# Designing a minibinder against ribosomal protein bS6

Our target is bS6, a protein of the small ribosomal subunit, from Onion yellows phytoplasma. Its binding site combines a largely hydrophobic stretch of beta strands, bordered by charged residues, with a neighbouring loop.

Here is the target: MKKYEIMYILRPNLDSKDVKKINDTLQNVFLQAPNQILEQNEIGLKDLAYLIDNHKKGYYNWLMVKADNDAVLEFNRIVKITEEIIRFIFIKDKE

And here is our 90-residue starting binder: MIKELEKAINVLKKLRTLVENNELEGSEEFEDIISIIAYLARKDPVFMKAYYLVVQLKGAGKLTDKERKAAIKGIDNIIAELEKTLNILR

The predicted pose of the binder on its target:
């Protein structure tokens, strides 16, 4: 079990139900014991420093989790098949 | 706060060089920069723009010339904001 900081960016033209569906799917990865969501923050629309697929904005989402290796692999799998996620990052927290 | 601002400015200058040279992909230095910026952004919102920028750069692959110039401008704008804050605190 290790502590991870996650940030992922969705494309901006999603309605609230689509955002909720994606966030629920990703968060559910960490709801099975012994995994745990420690914090979450739906940051929202922010300007991008440069265009991604002609979008000027991205919809930023942040998580802090405790996760085993299987949960990390499953999260990565889902992200790779989710077209709406245009960027993501996984940071192993040293604390 | 002065040490944190100095650290952020230092790593953003290193990031600027990596972007100029298209050296982000596979770079351990970039991964270290990401970790430092993420840590600082958890401590103070002044670092959040830098955090958004490094997340956008992660996974981008090779940047086009237009993207590289825009990223450098974004980095320079963030450095300028942080330097302004640092000068006020000194």
């Amino acid at each position: 079990m290790k502590k991870y900081e996650i940030m992922y960016i969705l494309r901006p033209n999603l309605d609230s139900k689509d955002v909720k569906k994606i966030n629920d799917t990703l968060q559910n990865v960490f709801l099975q014991a012994p995994n745990q969501i420690l914090e979450q923050n739906e940051i929202g629309l922010k300007d991008l420093a440069y265009l991604i697929d002609n979008h000027k904005k991205g919809y930023y989402n942040w998580l802090m989790v405790k996760a085993d290796n299987d949960a990390v692999l499953e999260f990565n799998r889902i992200v790779k098949i989710t077209e709406e996620i245009i960027r993501f990052i996984f940071i192993k927290d040293k604390e | 706060m002065i040490k944190e601002l100095e650290k952020a400015i230092n790593v953003l200058k290193k990031l600027r060089t990596l972007v100029e040279n298209n050296e982000l992909e596979g770079s351990e230095e970039f991964e270290d920069i990401i970790s430092i910026i993420a840590y600082l952004a958890r401590k103070d919102p002044v670092f959040m723009k830098a955090y958004y920028l490094v997340v956008q750069l992660k996974g981008a692959g090779k940047l086009t010339d237009k993207e590289r110039k825009a990223a450098i401008k974004g980095i320079d704008n963030i450095i300028a904001e942080l330097e302004k804050t640092l000068n006020i605190l000194r």

Every structure and binding effect we discuss is computed, and none has been measured.

At the start, the binder's helix 3 lays Y51, Y52 and V55 across the strands around target M7, while its Q56 reaches the loop around target Y50. Helices 2 and 4 add flanking contacts. Each trial mutates the best design so far and is judged against it.

## The flanking helices

Trial 1: should the binder carry Y39L and A70G, its affinity is predicted to rise. Binder Y39 only grazes target E95, and leucine makes no lasting contact. Binder A70 brushes target A49 and Y50, and glycine brushes only A49. These contacts don't explain the gain, but both mutations carry forward.

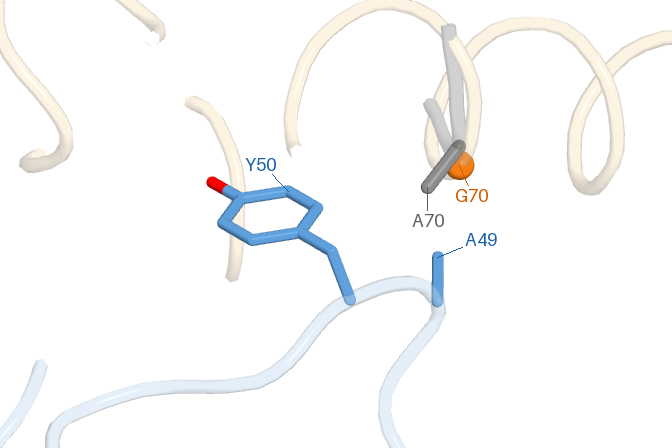
A70G near target A49 and Y50, with the old side chain gray, the new one orange and target residues blue. Each close-up shows one of several predicted models, with close polar atoms joined by dashes; some don't hold up in repeat predictions, and the text doesn't count them.

## Helix 3 and its neighbours

Trial 2: following Y51R, Q56E and K58R, predicted binding is reduced. Arginine 51 trades a hydrogen bond with target E5 for a salt bridge but loses target I91. Glutamate 56 gains a hydrogen bond to target Y60 and loses one to the backbone of target Y50. Position 58 still meets target I89.

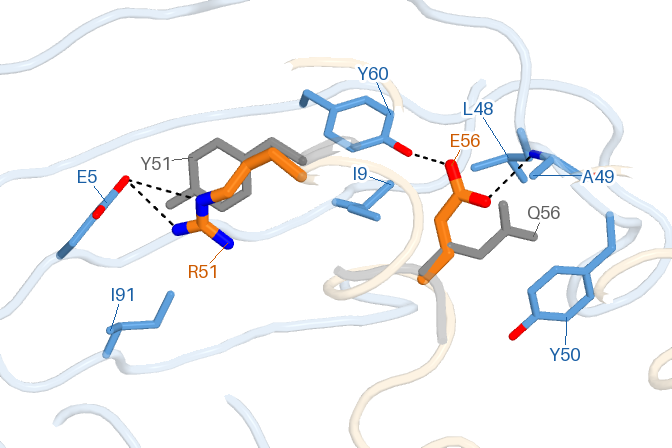
Q56E and Y51R with target E5, A49, Y50, Y60 and I91.

Trial 3: M48R, Q56M and K58A greatly weaken modelled binding. Binder position 48 has little contact to lose, and alanine 58 still touches target I89. Methionine 56 lies against the target loop but cannot reproduce glutamine's side-chain hydrogen bonds to its backbone, which plausibly contributes.

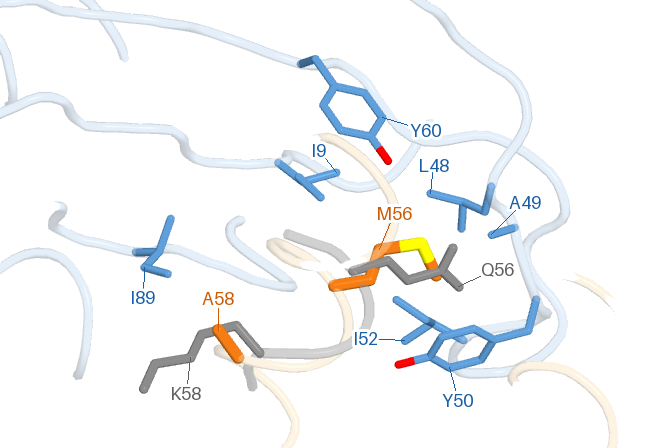
Q56M and K58A with target L48, A49, Y50, I52 and I89.

Trial 4: R42Y, V55W and G70L, applied together, are expected to yield a far looser binder. No reliable bound arrangement emerges. Tyrosine cannot make binder R42's salt bridges to target E5 and D93, and tryptophan may overfill valine's place among target M7, I9, Y60 and I89.

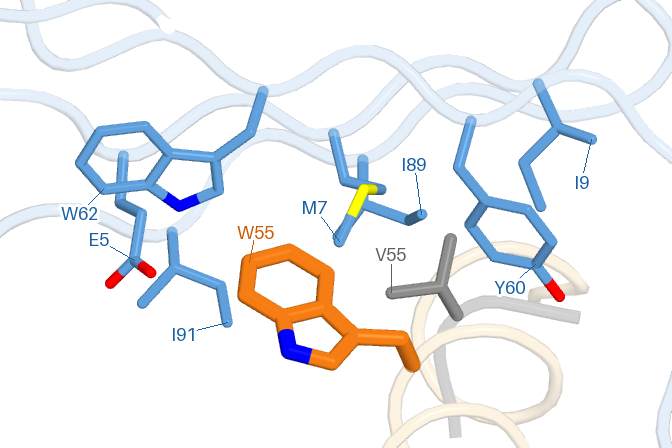
V55W among target M7, I9, Y60 and I89.

Trial 5: the computed outcome of A38I is a much less stable complex. On helix 2, alanine skims target E5 and I91. Isoleucine rests against I91, but binder I34 loses that same partner and binder R42 leaves target M64. The extra bulk seems to displace useful neighbours.

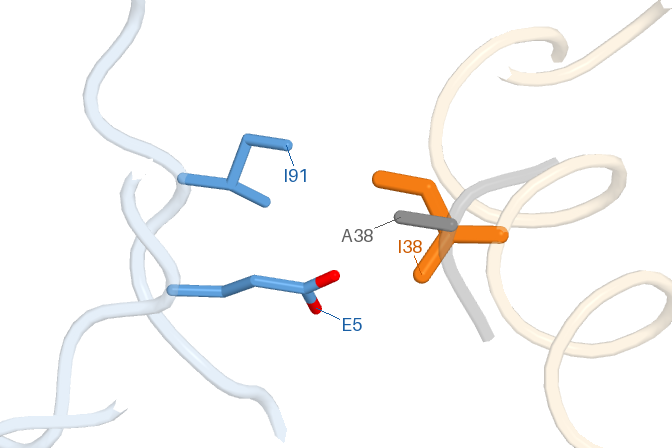
A38I beside target E5 and I91.

Trial 6: should the binder carry A38G and Y52F, its predicted affinity falls sharply. Glycine gives up alanine's light contacts and may loosen helix 2. Phenylalanine keeps tyrosine's packing against target M7, I43, K46 and Y60, but its backbone no longer hydrogen-bonds to Y60. Either mutation could be responsible.

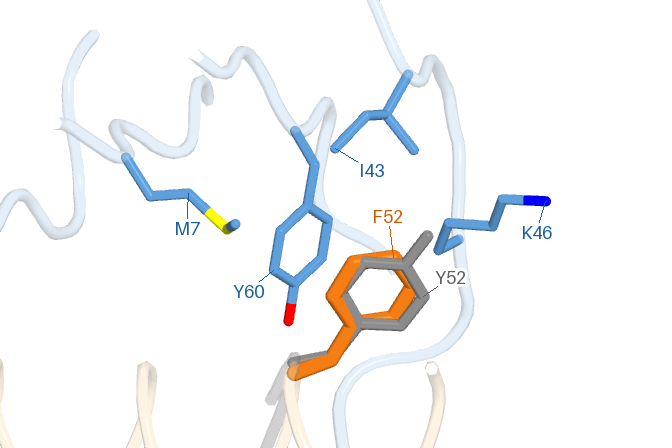
Y52F with target M7, I43, K46 and Y60.

Trial 7: following R42K, V55A and Q56E, computed binding is reduced. Lysine keeps both salt bridges but loses target M64, and glutamate rearranges the hydrogen bonds as before. Alanine 55 reaches only target M7, probably leaving the hydrophobic patch underfilled.

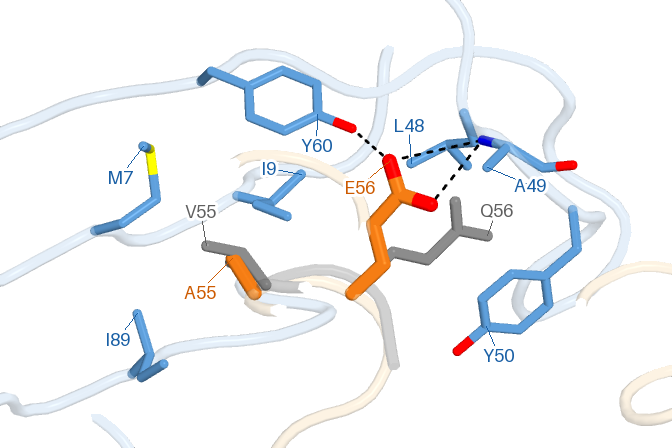
Q56E and V55A with target M7, I9, Y50, Y60 and I89.

Trial 8: Y51F and K58R leave predicted binding essentially unchanged, and neither is kept. Phenylalanine loses the hydrogen bond to target E5 yet still lies against target E5, M7 and I91, while arginine stays on target I89. At binder position 51, the ring appears to matter more than the hydroxyl.

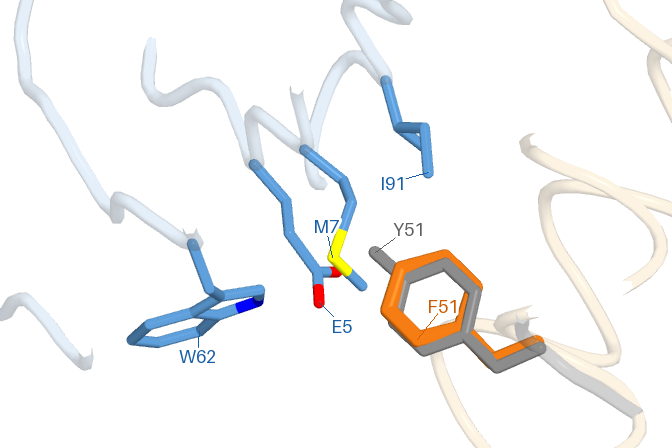
Y51F with target E5, M7, W62 and I91.

## The strand face and the loop after helix 3

Trial 9: V55M, applied to this binder, is predicted to loosen binding greatly, and the binder cannot be placed with confidence. Methionine is hydrophobic too, so the likely problem is fitting a longer side chain where compact valine sits against the strands.

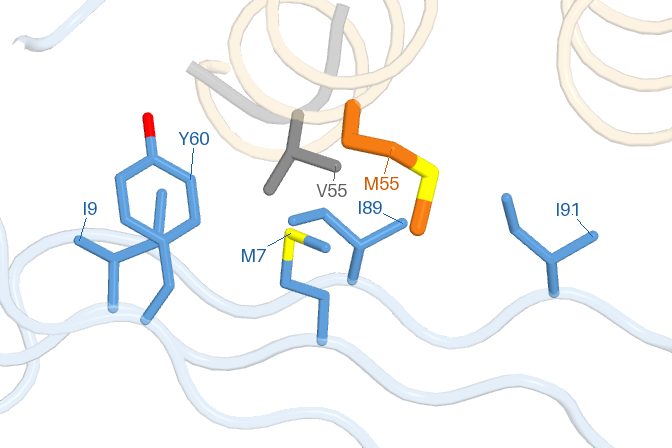
V55M among target M7, I9, Y60 and I89.

Trial 10: the modelled outcome of V55F, A60W and E67M is a strongly destabilized complex, with no dependable structure to inspect. Phenylalanine may crowd the strands, but we cannot separate that from the changes at binder A60 and E67, both originally beside target Y50.

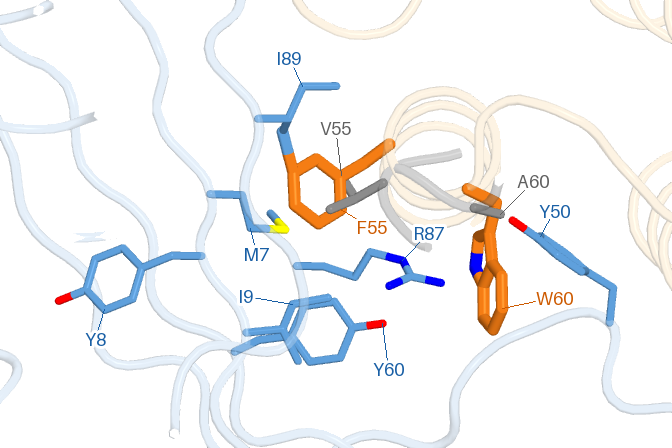
V55F and A60W with target M7, I9, Y50, R87 and I89.

Trial 11: should the binder carry V55E, its affinity is expected to fall steeply. Again the bound arrangement is uncertain. Burying a carboxylate among valine's hydrophobic partners would probably strip away its water with little compensation.

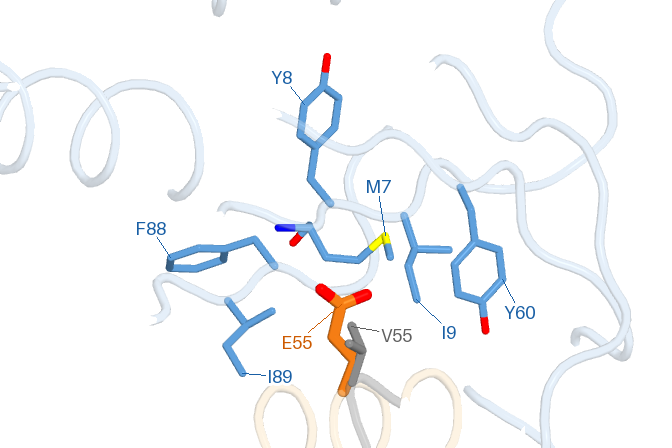
V55E among target M7, I9, Y60 and I89.

Trial 12: following Y52F and G59E, predicted binding is greatly reduced, and no convincing complex emerges. Binder Y52 loses its hydroxyl, while G59, in the binder loop near target R87, gains a charged side chain. That loop may need glycine's flexibility, although Y52F has now accompanied two large losses.

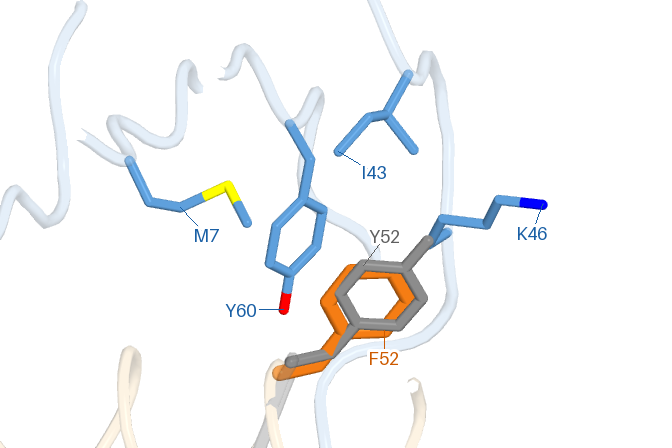
Y52F beside target M7, I43, K46 and Y60.

Trial 13: K58N strengthens predicted binding. Like lysine, this loop asparagine touches target I89, but it adds a hydrogen bond to the backbone of target F88. The short amide seems well placed to meet the strand, and we carry it forward.

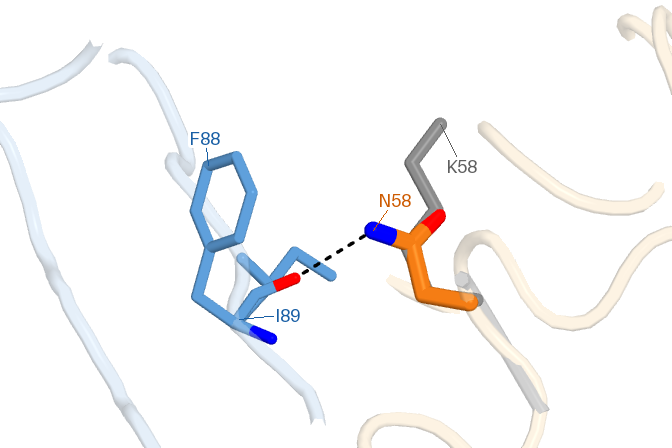
K58N beside target F88 and I89.

Trial 14: Y52I, Q56V and A60E, applied together, yield a far looser binder in the prediction. Binder isoleucine 52 loses target M7 and I43, valine 56 lets go of the target loop, and binder N58 loses its new hydrogen bond. A salt bridge from glutamate 60 to target R87 apparently cannot compensate.

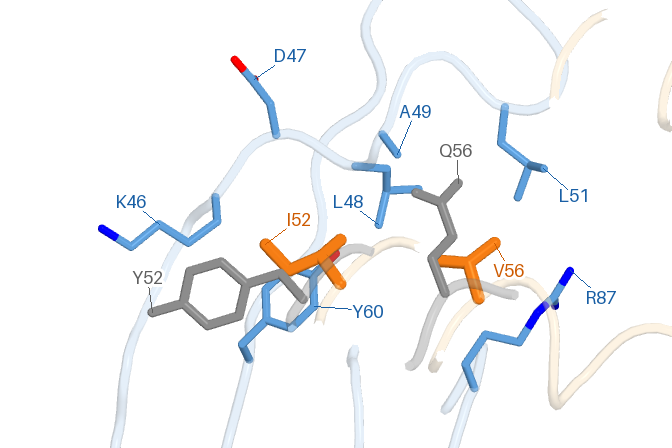
Q56V and Y52I with target K46, L48, A49, Y60 and R87.

## Around the target loop

Trial 15: the predicted outcome of V55T, E67D and G74E is a more stable complex. Threonine, shaped much like valine, keeps target M7, I9 and I89 and regains target Y60. On helix 4, aspartate 67 stays against target Y50, and glutamate 74 reaches target A49, where glycine had no steady contact. Binder R42 also switches its salt bridge from target D93 to E39. No single mutation can take the credit, and all three carry forward.

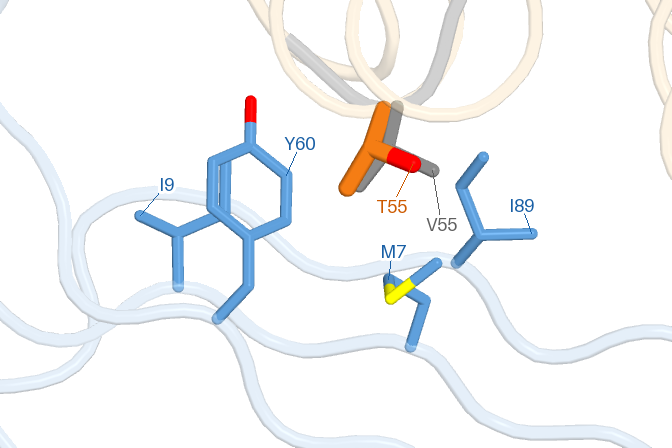
V55T among target M7, I9, Y60 and I89.

Trial 16: should the binder carry D67E and E74H, its computed affinity holds about steady, so neither is kept. The new residues still meet target Y50 and A49 respectively, suggesting that these helix 4 positions tolerate some variety.

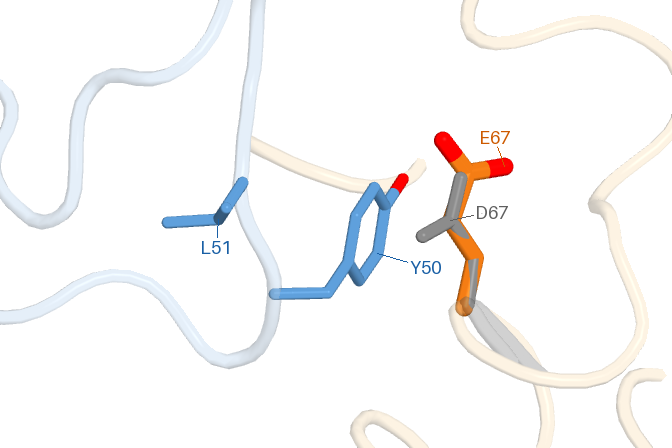
D67E beside target Y50 and L51.

Trial 17: following L57Y and L63I, modelled binding is sharply reduced. Both binder leucines rest against target Y50. Tyrosine 57 keeps that contact and adds target A49, but isoleucine 63 scarcely reaches Y50. The fit around that ring may matter more than added contact.

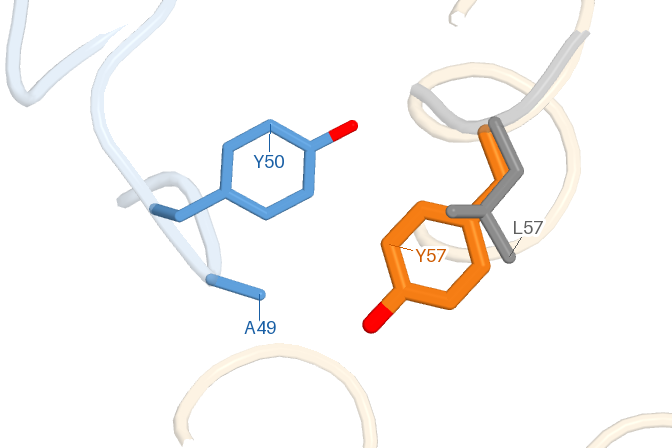
L57Y beside target A49 and Y50.

Trial 18: L53R and A60L greatly weaken predicted binding. Both turn glancing contacts into closer ones, arginine with target A49 and leucine with target Y50 and R87. Binder R42 meanwhile leaves target E39 and W62 for D93. The contacts don't readily explain so large a loss.

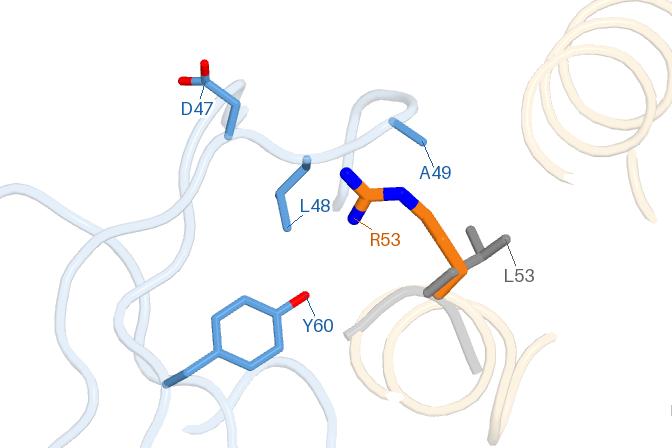
L53R with target D47, L48, A49 and Y60.

Trial 19: G59L and D67N, applied to this binder, are expected to loosen binding severely, and no trustworthy placement emerges. Asparagine removes a charge beside target Y50, and leucine adds bulk near target R87. Losing the loop glycine is again a suspect, though it is never tested alone.

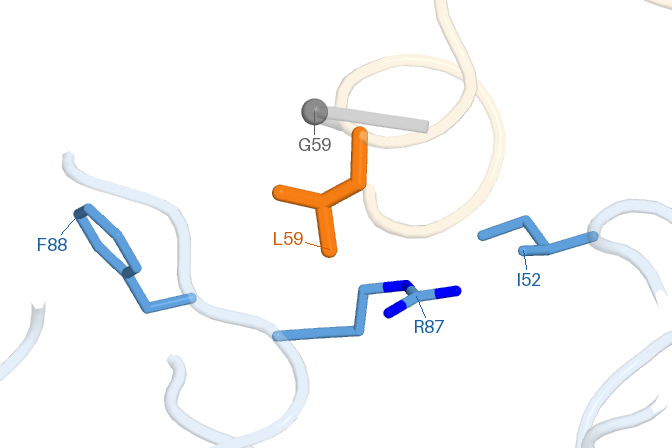
G59L near target I52, R87 and F88.

## The whole interface

The best design overall comes from trial 15 and carries Y39L, V55T, K58N, E67D, A70G and G74E. It is predicted to bind far better than the start, with a confidently modelled interface.

Here is its sequence: MIKELEKAINVLKKLRTLVENNELEGSEEFEDIISIIALLARKDPVFMKAYYLVTQLNGAGKLTDKDRKGAIKEIDNIIAELEKTLNILR

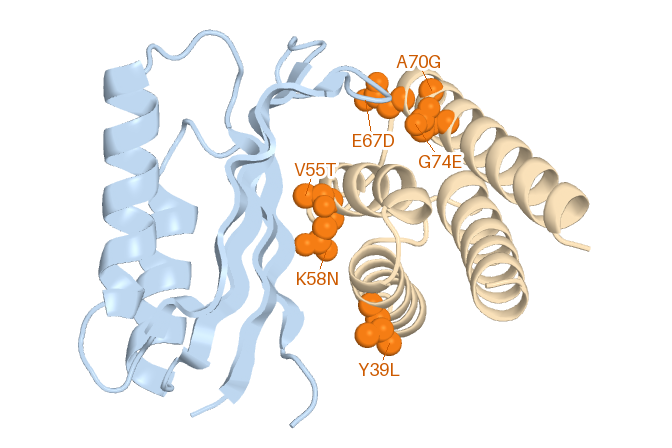
The final complex, with the target pale blue, the binder pale orange and side chains that differ from the start as orange spheres.

So what does this target want? On the strands around target M7, the predictions favor an aromatic ring at binder position 51, tyrosine at 52, and a compact, branched threonine or valine at 55. For hydrogen bonds to the target backbone, they favor glutamine at binder position 56 and asparagine at 58. At the flanks, they favor keeping binder I34 and R42 on the strands and binder L57 and L63 against target Y50, with more freedom at binder positions 67 and 74.

The clearest things to avoid, each predicted from a single mutation, are a long or charged side chain at binder position 55 and added bulk at 38. With less certainty, since these mutations came in combination, the predictions also favor leaving binder G59 and A60 small.